# Designing a minibinder against a phosphomevalonate dehydratase small subunit-like domain

The target was a bacterial phosphomevalonate dehydratase small subunit-like domain-containing protein.

Target sequence: MSEQPRIDHGPQLHMAKGRVLVGGHAQAPLCATRNMISFWGGYDPATGVIIDRHHPLNGEDLTNRIFALPKGKGSSTGSAVLLDALHNGHAPAGIILNKVDEIIALGVVIFDEFFGQKIPVVQLENDDFEMLFSASSASISEDGTVTLYE

Starting binder sequence: QDDFERDFEEFARLISEFEDGDDDEREEALEDIKKILKSIDNEEEREELFRMFKELNRFLKEEEERERER

This is the structural model for those sequences.
């Protein structure tokens, strides 16, 4: 969790200020979707892979990537799944949301309080969120600045 | 451990409040969860609480699945 792969970003495409739900720093390849996912049942915390067969990202490994999605769906059981992924070392390097999602934040907060490690979770407004789909990688700063790269 | 059981019961109650709450109530419950977790400085107790949190959520998931299958 504290060791993220070094990444050579392409040219900077965009920079936005996000709303910080959980502070942290990440830079990683970006995996973005316009579809919600339930972490319970749609994502495997033991592998980091999206397993919902009907989701466009089915089969994608989120481990150490910045994962961007509009919002999760489901109950706080999704928080526990994300917590398991963090504990197993298969969680995303950071999470970008279009809407505030306290369930996702809970899992990360609990892990941080237990282990002193966290990933950033930020929310971007509609126009900034849409820019994600033109990017291959991103960085997230402690203050919520999201930089997108081609 | 009597202290651990009290801490776990309070933690579980706060999780329930978080689950049932609106946005403001969830924010309050999250602050209280942080407070209780920070108050526990025994590392073995912290690890056991973490394991039991995972078990509690696994149990809740299994109950949700049973309810859907009825």
């Amino acid at each position: 969790m504290s060791e993220q792969p070094r990444i050579d970003h392409g040219p900077q495409l965009h920079m936005a200020k996000g709303r910080v739900l959980v502070g942290g720093h990440a830079q990683a390849p970006l995996c973005a979707t316009r579809n919600m996912i339930s972490f319970w049942g749609g994502y495997d915390p033991a592998t980091g892979v999206i397993i919902d067969r009907h989701h466009p990202l089915n089969g994608e490994d989120l481990t150490n990537r910045i994962f961007a999605l509009p919002k999760g769906k489901g109950s706080s059981t999704g928080s526990a799944v994300l917590l398991d992924a963090l504990h197993n070392g298969h969680a995303p390097a950071g999470i970008i949301l279009n809407k505030v999602d306290e369930i996702i934040a809970l899992g990360v907060v609990i892990f941080d309080e237990f282990f002193g490690q966290k990933i950033p979770v930020v929310q971007l407004e509609n126009d900034d969120f849409e820019m994600l789909f033109s990017a291959s990688s991103a960085s997230i700063s402690e203050d919520g600045t999201v930089t997108l790269y081609e | 451990q009597d202290d651990f059981e009290r801490d776990f019961e309070e933690f579980a109650r706060l999780i329930s409040e978080f689950e049932d709450g609106d946005d403001d109530e969830r924010e309050e419950a999250l602050e209280d969860i942080k407070k209780i977790l920070k108050s526990i400085d025994n590392e073995e107790e912290r690890e056991e609480l973490f394991r039991m949190f995972k078990e509690l959520n696994r149990f809740l998931k299994e109950e949700e699945e049973r309810e859907r299958e009825r």

All structures and binding effects described here were predicted by computation, and none was measured.

## Binder helices 1 and 3

The first candidate, L49H/K54F/E64F, changed three residues in binder helix 3 and ranked worse than the starting design. Neither sequence had a reliable placement on the target, so contacts could not explain the difference.

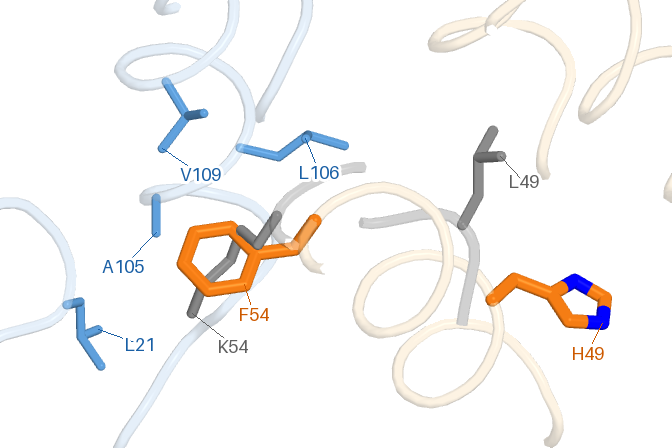
K54F and L49H near target L21, A105, L106 and V109, with the old binder laid onto the new pose (old side chains gray, new ones orange, target residues blue). Here and below, any dashes link polar atoms that lie close in one sampled model; the description keeps to bonds found in a majority of the models.

With F18L/F50Y/K61Q, predicted affinity was far higher, and this became the best design so far. The binder now docked convincingly. L18 in helix 1 lay against target E102, I103 and L106. In helix 3, Y50 met target L83, F114 and F115, while Q61 rested on target W40 and T77. Covering hydrophobic surface probably helped, but no single substitution could take the credit.

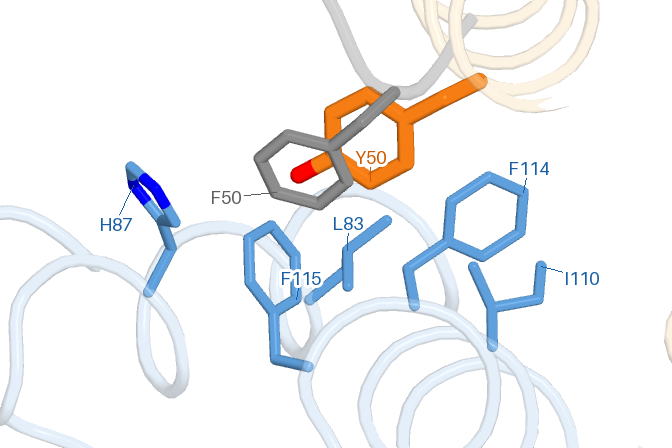
F50Y beside target L83, H87, I110, F114 and F115.

L18V/E19V, both in helix 1, ranked far worse. V18 kept the leucine's partners, but V19 lost the glutamate's hydrogen bonds to the side chain and backbone of target S76, which valine's side chain cannot form. Binder R26 also lost its salt bridge with target E102, so the damage may have spread.

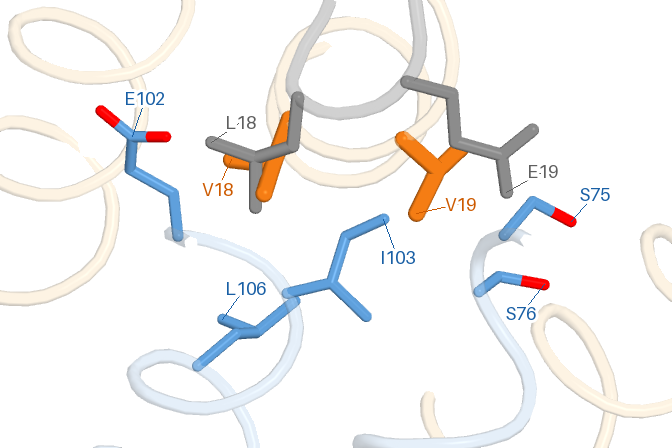
L18V and E19V with target S75, S76, E102, I103 and L106.

Predicted affinity was lower for R46K/L49A/E64K in helix 3. Positions 46 and 49 still touched target F114, although alanine offers less surface than leucine. Hydrogen bonds disappeared between position 46 and the target E113 backbone, and between position 64 and target S75. Binder Q61 gained one to target T77, apparently too little to compensate.

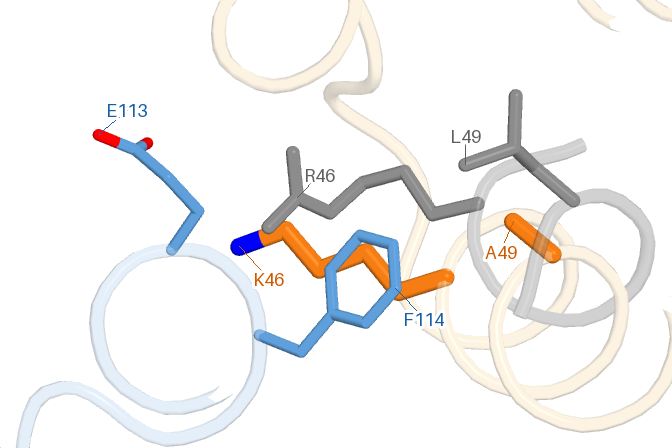
R46K and L49A beside target E113 and F114.

The candidate E19I/Y50S ranked far worse and had no dependable pose. It removed both the glutamate that bonded to target S76 and the ring that covered target L83, F114 and F115, plausibly weakening two separate anchors at once.

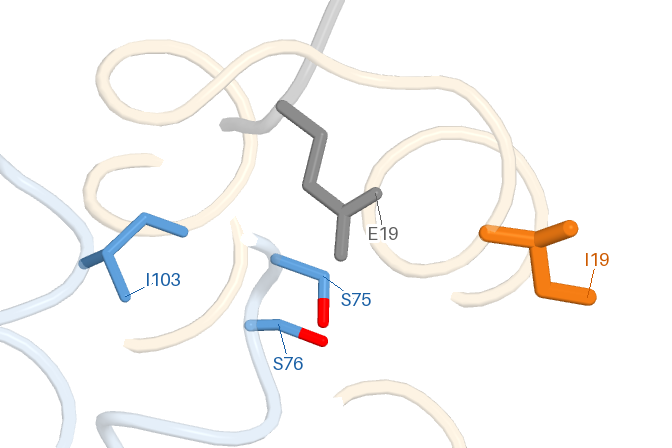
E19I near target S75, S76 and I103, with the variant laid onto the earlier design's pose.

## Binder helix 2 and the surface around target F114

R26H/L37H/E64V gave far lower predicted affinity, and the binder's placement became uncertain. In helix 2, R26 had formed a salt bridge with target E102, and L37 had lain against target I110, E113 and F114. Histidine, polar and mostly uncharged, is a weak substitute in either role. Valine at 64 could not replace the hydrogen bond to target S75 either.

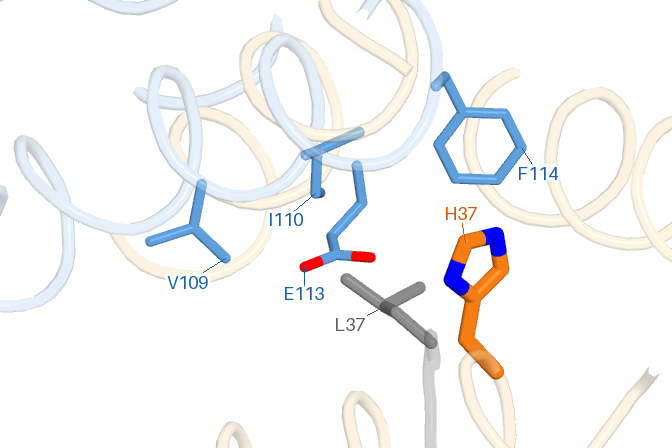
L37H near target V109, I110, E113 and F114, with the variant laid onto the earlier design's pose.

K34R/Y50V ranked better and was carried forward. In helix 2, K34 had simply leaned on target V109, whereas R34 added salt bridges to target D112 and E113. Arginine's broad charged tip suits neighboring carboxylates. V50 kept only target F114 of the tyrosine's partners, while binder I40, in a loop, joined it there. The salt bridges were a likely source of the gain, though neither substitution was tested alone.

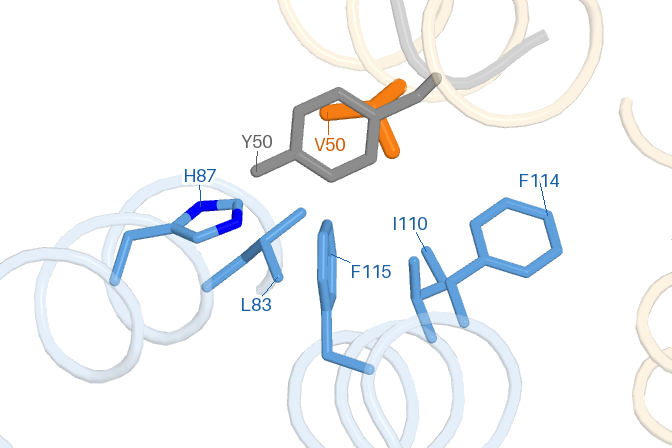
Y50V with target L83, H87, I110, F114 and F115.

## Binder helix 3 and the residues flanking it

E62L left predicted affinity about the same and was not kept. Neither side chain at this helix 3 position made lasting contact with the target, so the added hydrophobic surface apparently had nothing to cover.

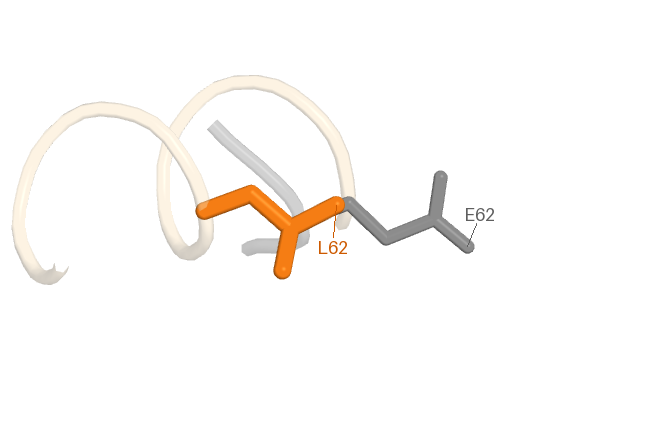
E62L, with no target residue close enough to be drawn.

Predicted affinity rose with N57T, which became the best design so far. In helix 3, N57 had hydrogen-bonded to the target T77 backbone and touched target T77 and A80. T57 sat against target S76 and T77, with a backbone hydrogen bond to T77. A compact polar side chain may fit this stretch of small residues more closely.

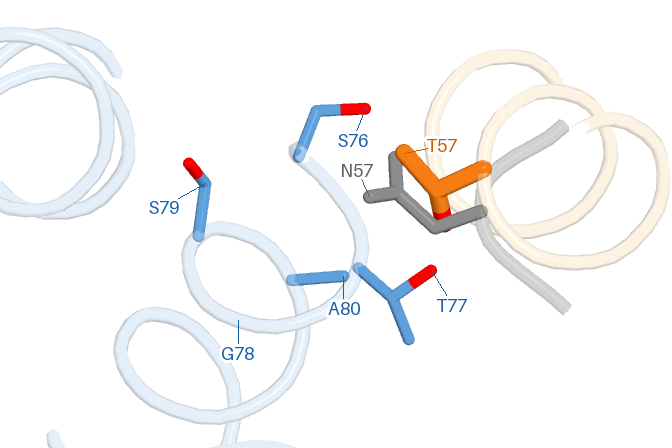
N57T beside target S76, T77, G78, S79 and A80.

L37K, in helix 2, ranked far worse, and no reliable pose remained. The leucine had nestled among target V109, I110, E113 and F114. Although E113 offered a possible charge partner, the site was mostly hydrophobic, and burying lysine there was probably costly. This reading also fitted the earlier candidate containing L37H.

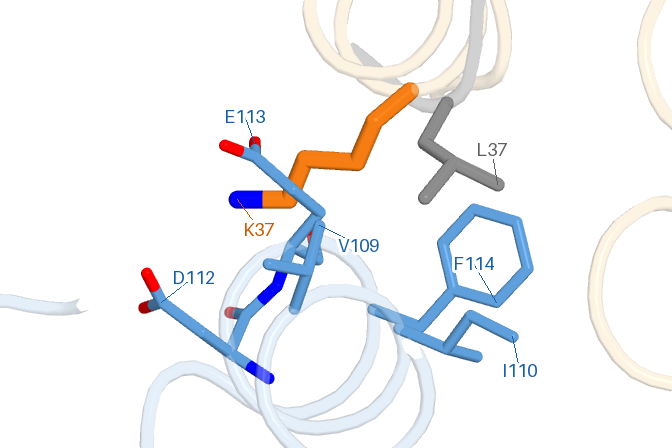
L37K near target V109, I110, D112, E113 and F114, with the variant laid onto the earlier design's pose.

## Contacts with target S76, D84 and E102

For E19I/R46K/K54I, predicted affinity was lower. I19 gave up the hydrogen bonds to target S76 and only grazed target I103. K46 lost the arginine's hydrogen bond, by then made to the target F114 backbone. In helix 3, I54 traded a salt bridge with target D84 for faint contact with target A80. Any of these polar losses could have contributed.

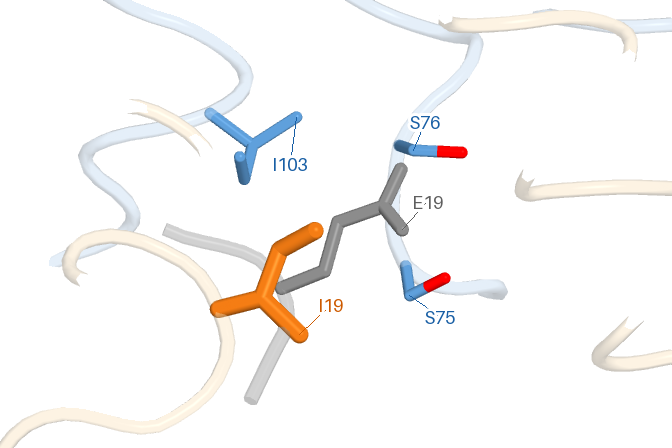
E19I with target S75, S76 and I103.

L18Y/E19I/D23S ranked far worse and could not be placed with confidence. L18 had fitted against target E102 and L106, while D23 in helix 2 had only brushed E102. Since E19I had retained a pose in the previous candidate, crowding by the tyrosine may have compounded the loss of the S76 bonds.

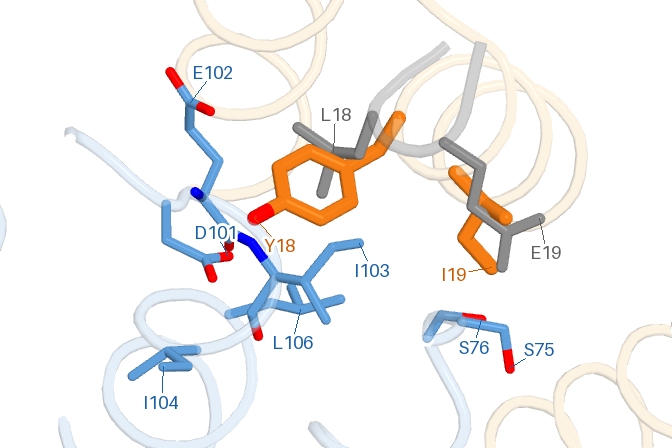
L18Y and E19I near target S75, S76, D101, E102, I103, I104 and L106, with the variant laid onto the earlier design's pose.

Predicted affinity fell sharply with L18A/L49S/Q61K, again without a dependable pose. The two leucines had covered target L106 and F114, respectively, and their small replacements would leave less hydrophobic contact at both sites. Q61 had only skimmed target W40, S75 and T77, making the lysine's role unclear.

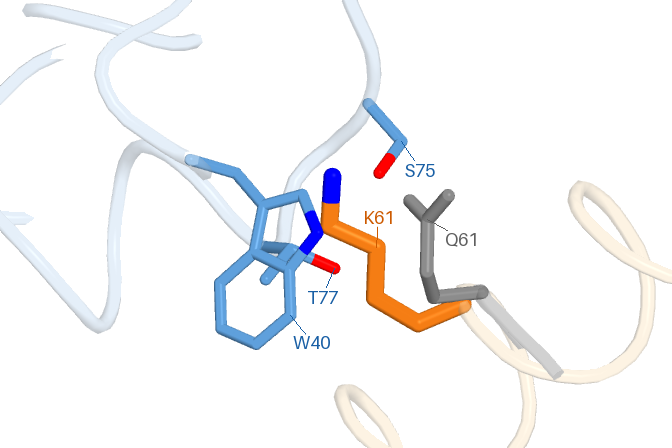
Q61K near target W40, S75 and T77, with the variant laid onto the earlier design's pose.

R26N/K54R/T57Y ranked far worse. R54 preserved the salt bridge with target D84, but neutral N26 lost the one with target E102. Bulky Y57 left target T77 for S79 and A80, hydrogen-bonding to S79, and binder L18 came away from target L106. The lost charge pair and a shifted fit were both plausible causes.

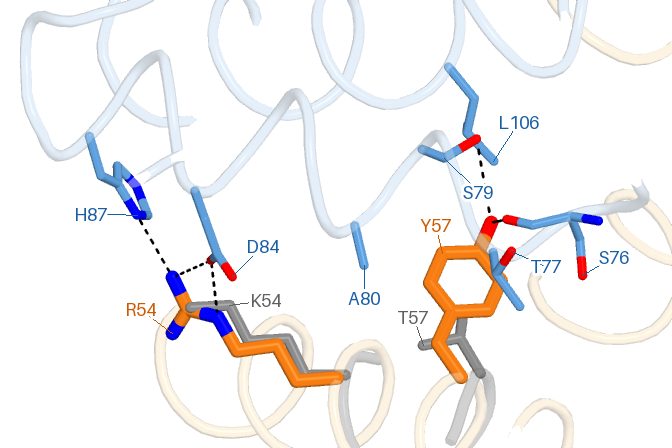
T57Y and K54R with target S76, T77, S79, A80, D84, H87 and L106.

## Along binder helix 3

R58T ranked about level with the best design so far and was not adopted. The arginine had made glancing contact with target W40 and T77, and the threonine made none that persisted, suggesting that this position contributed little.

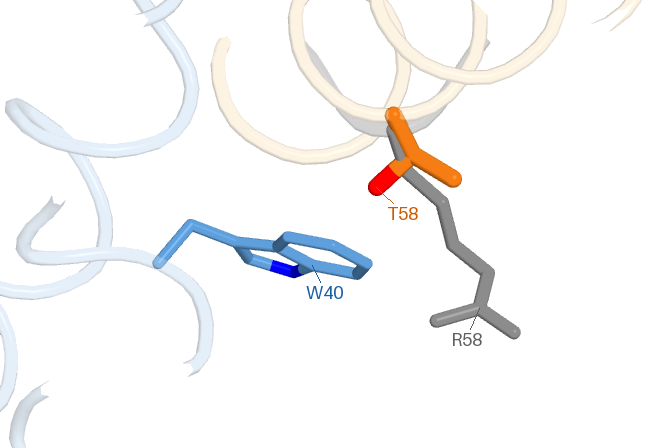
R58T near target W40.

With F53I, predicted affinity was far lower. The phenylalanine had spanned two target helices, touching S79, A80 and L83 on one and L106 and I110 on the other. Isoleucine only just reached A80 and I110, so hydrophobicity alone appeared insufficient.

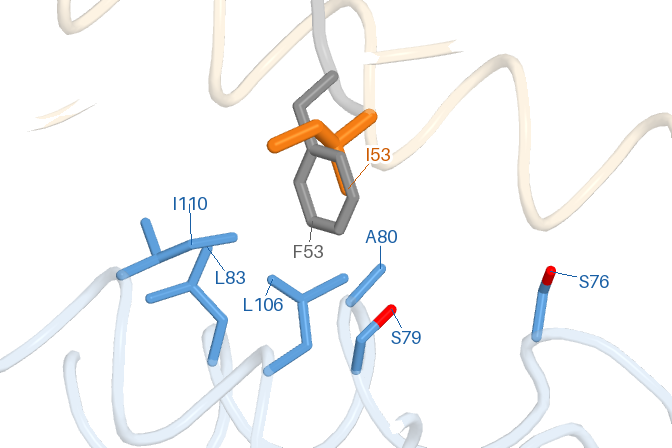
F53I among target S76, S79, A80, L83, L106 and I110.

F53L, at the same position, ranked far worse. Leucine made only slight contact with target S79 and I110, although binder V50 now reached target L83. Two differently branched side chains had fallen short, suggesting that the site needed the size and flat shape of the ring.

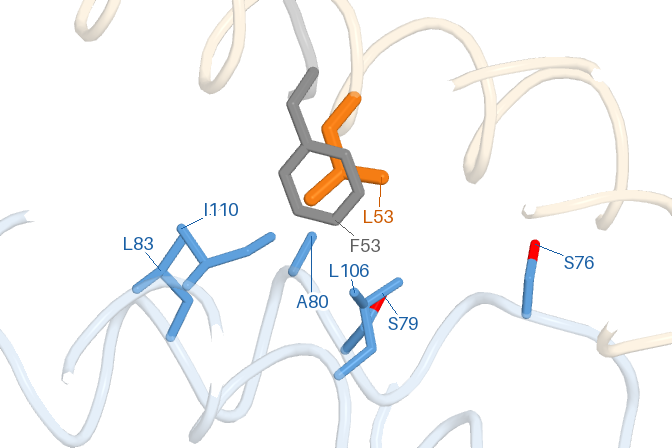
F53L among target S76, S79, A80, L83, L106 and I110.

Predicted affinity was lower for K54I/Q61G. I54 again lost the salt bridge with target D84 and scarcely touched target A80. G61 kept only a light contact with target T77, and glycine may also have loosened the helix. New contacts from binder F11 to target I110 and binder E62 to target W40 apparently did not compensate.

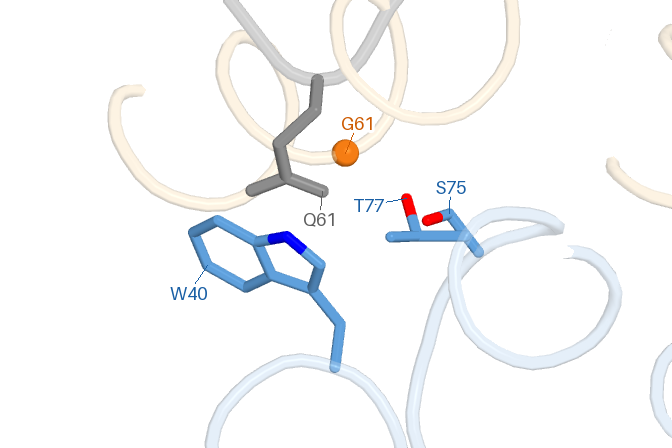
Q61G beside target W40, S75 and T77.

R46K/K54I ranked worse. This time K46 kept both the packing and the backbone hydrogen bond with target F114, while I54 again lacked the salt bridge to target D84. That bridge was therefore the likelier cause, consistent with every candidate containing K54I, although this substitution was never tested alone.

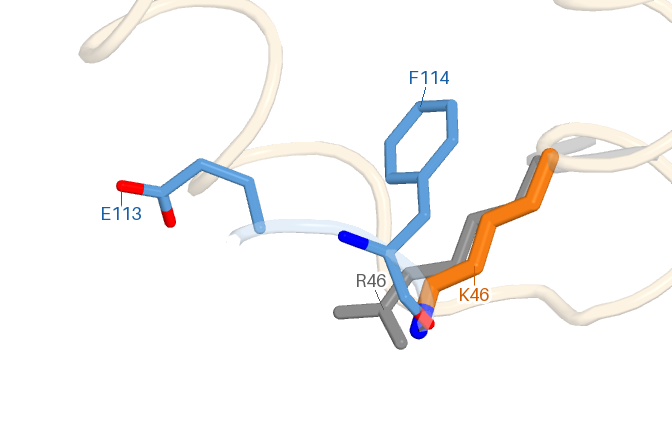
R46K beside target E113 and F114.

## What this target wants from a binder

The best design overall was the N57T candidate, which differed from the start by F18L/K34R/F50V/N57T/K61Q. It ranked far better than the starting design and had a confidently predicted interface.

Final binder sequence: QDDFERDFEEFARLISELEDGDDDEREEALEDIRKILKSIDNEEEREELVRMFKELTRFLQEEEERERER

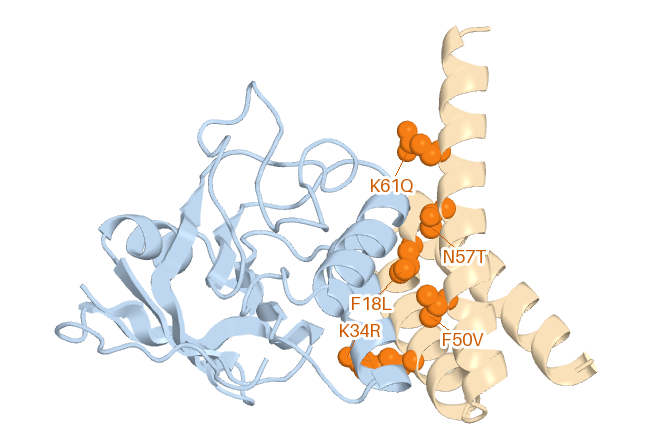
The whole final complex, with the target pale blue, the binder pale orange and side chains that differ from the start as orange spheres.

The predictions favored a hydrophobic center built from all three binder helices. Single substitutions gave the clearest support to aromatic F53, between the target helices carrying L83 and I110, and to nonpolar L37, against target V109, I110 and F114. Binder I15, L18 and I33 covered target L106, while binder I40, L49 and V50 gathered around target F114.

Around that center, the predictions favored matched polar groups: a compact threonine at binder position 57 against target S76 and T77, and a glutamate at 19 hydrogen-bonded to S76. Basic binder residues faced the target's acids, with R26 at E102, R34 at D112 and E113, K38 at E113, and K54 at D84. Binder E27 paired with target R19. Support for E19 and the salt bridges was less direct, coming from combined substitutions or the modelled structure alone.

The predictions argued against replacing the ring at 53 with a smaller aliphatic side chain or putting lysine at 37. Less certainly, they disfavored shrinking or enlarging L18, a bulky residue at 57, and removing the polar contacts at 19, 26 and 54. The substitutions tried at 58 and 62, which had little or no target contact, made little difference.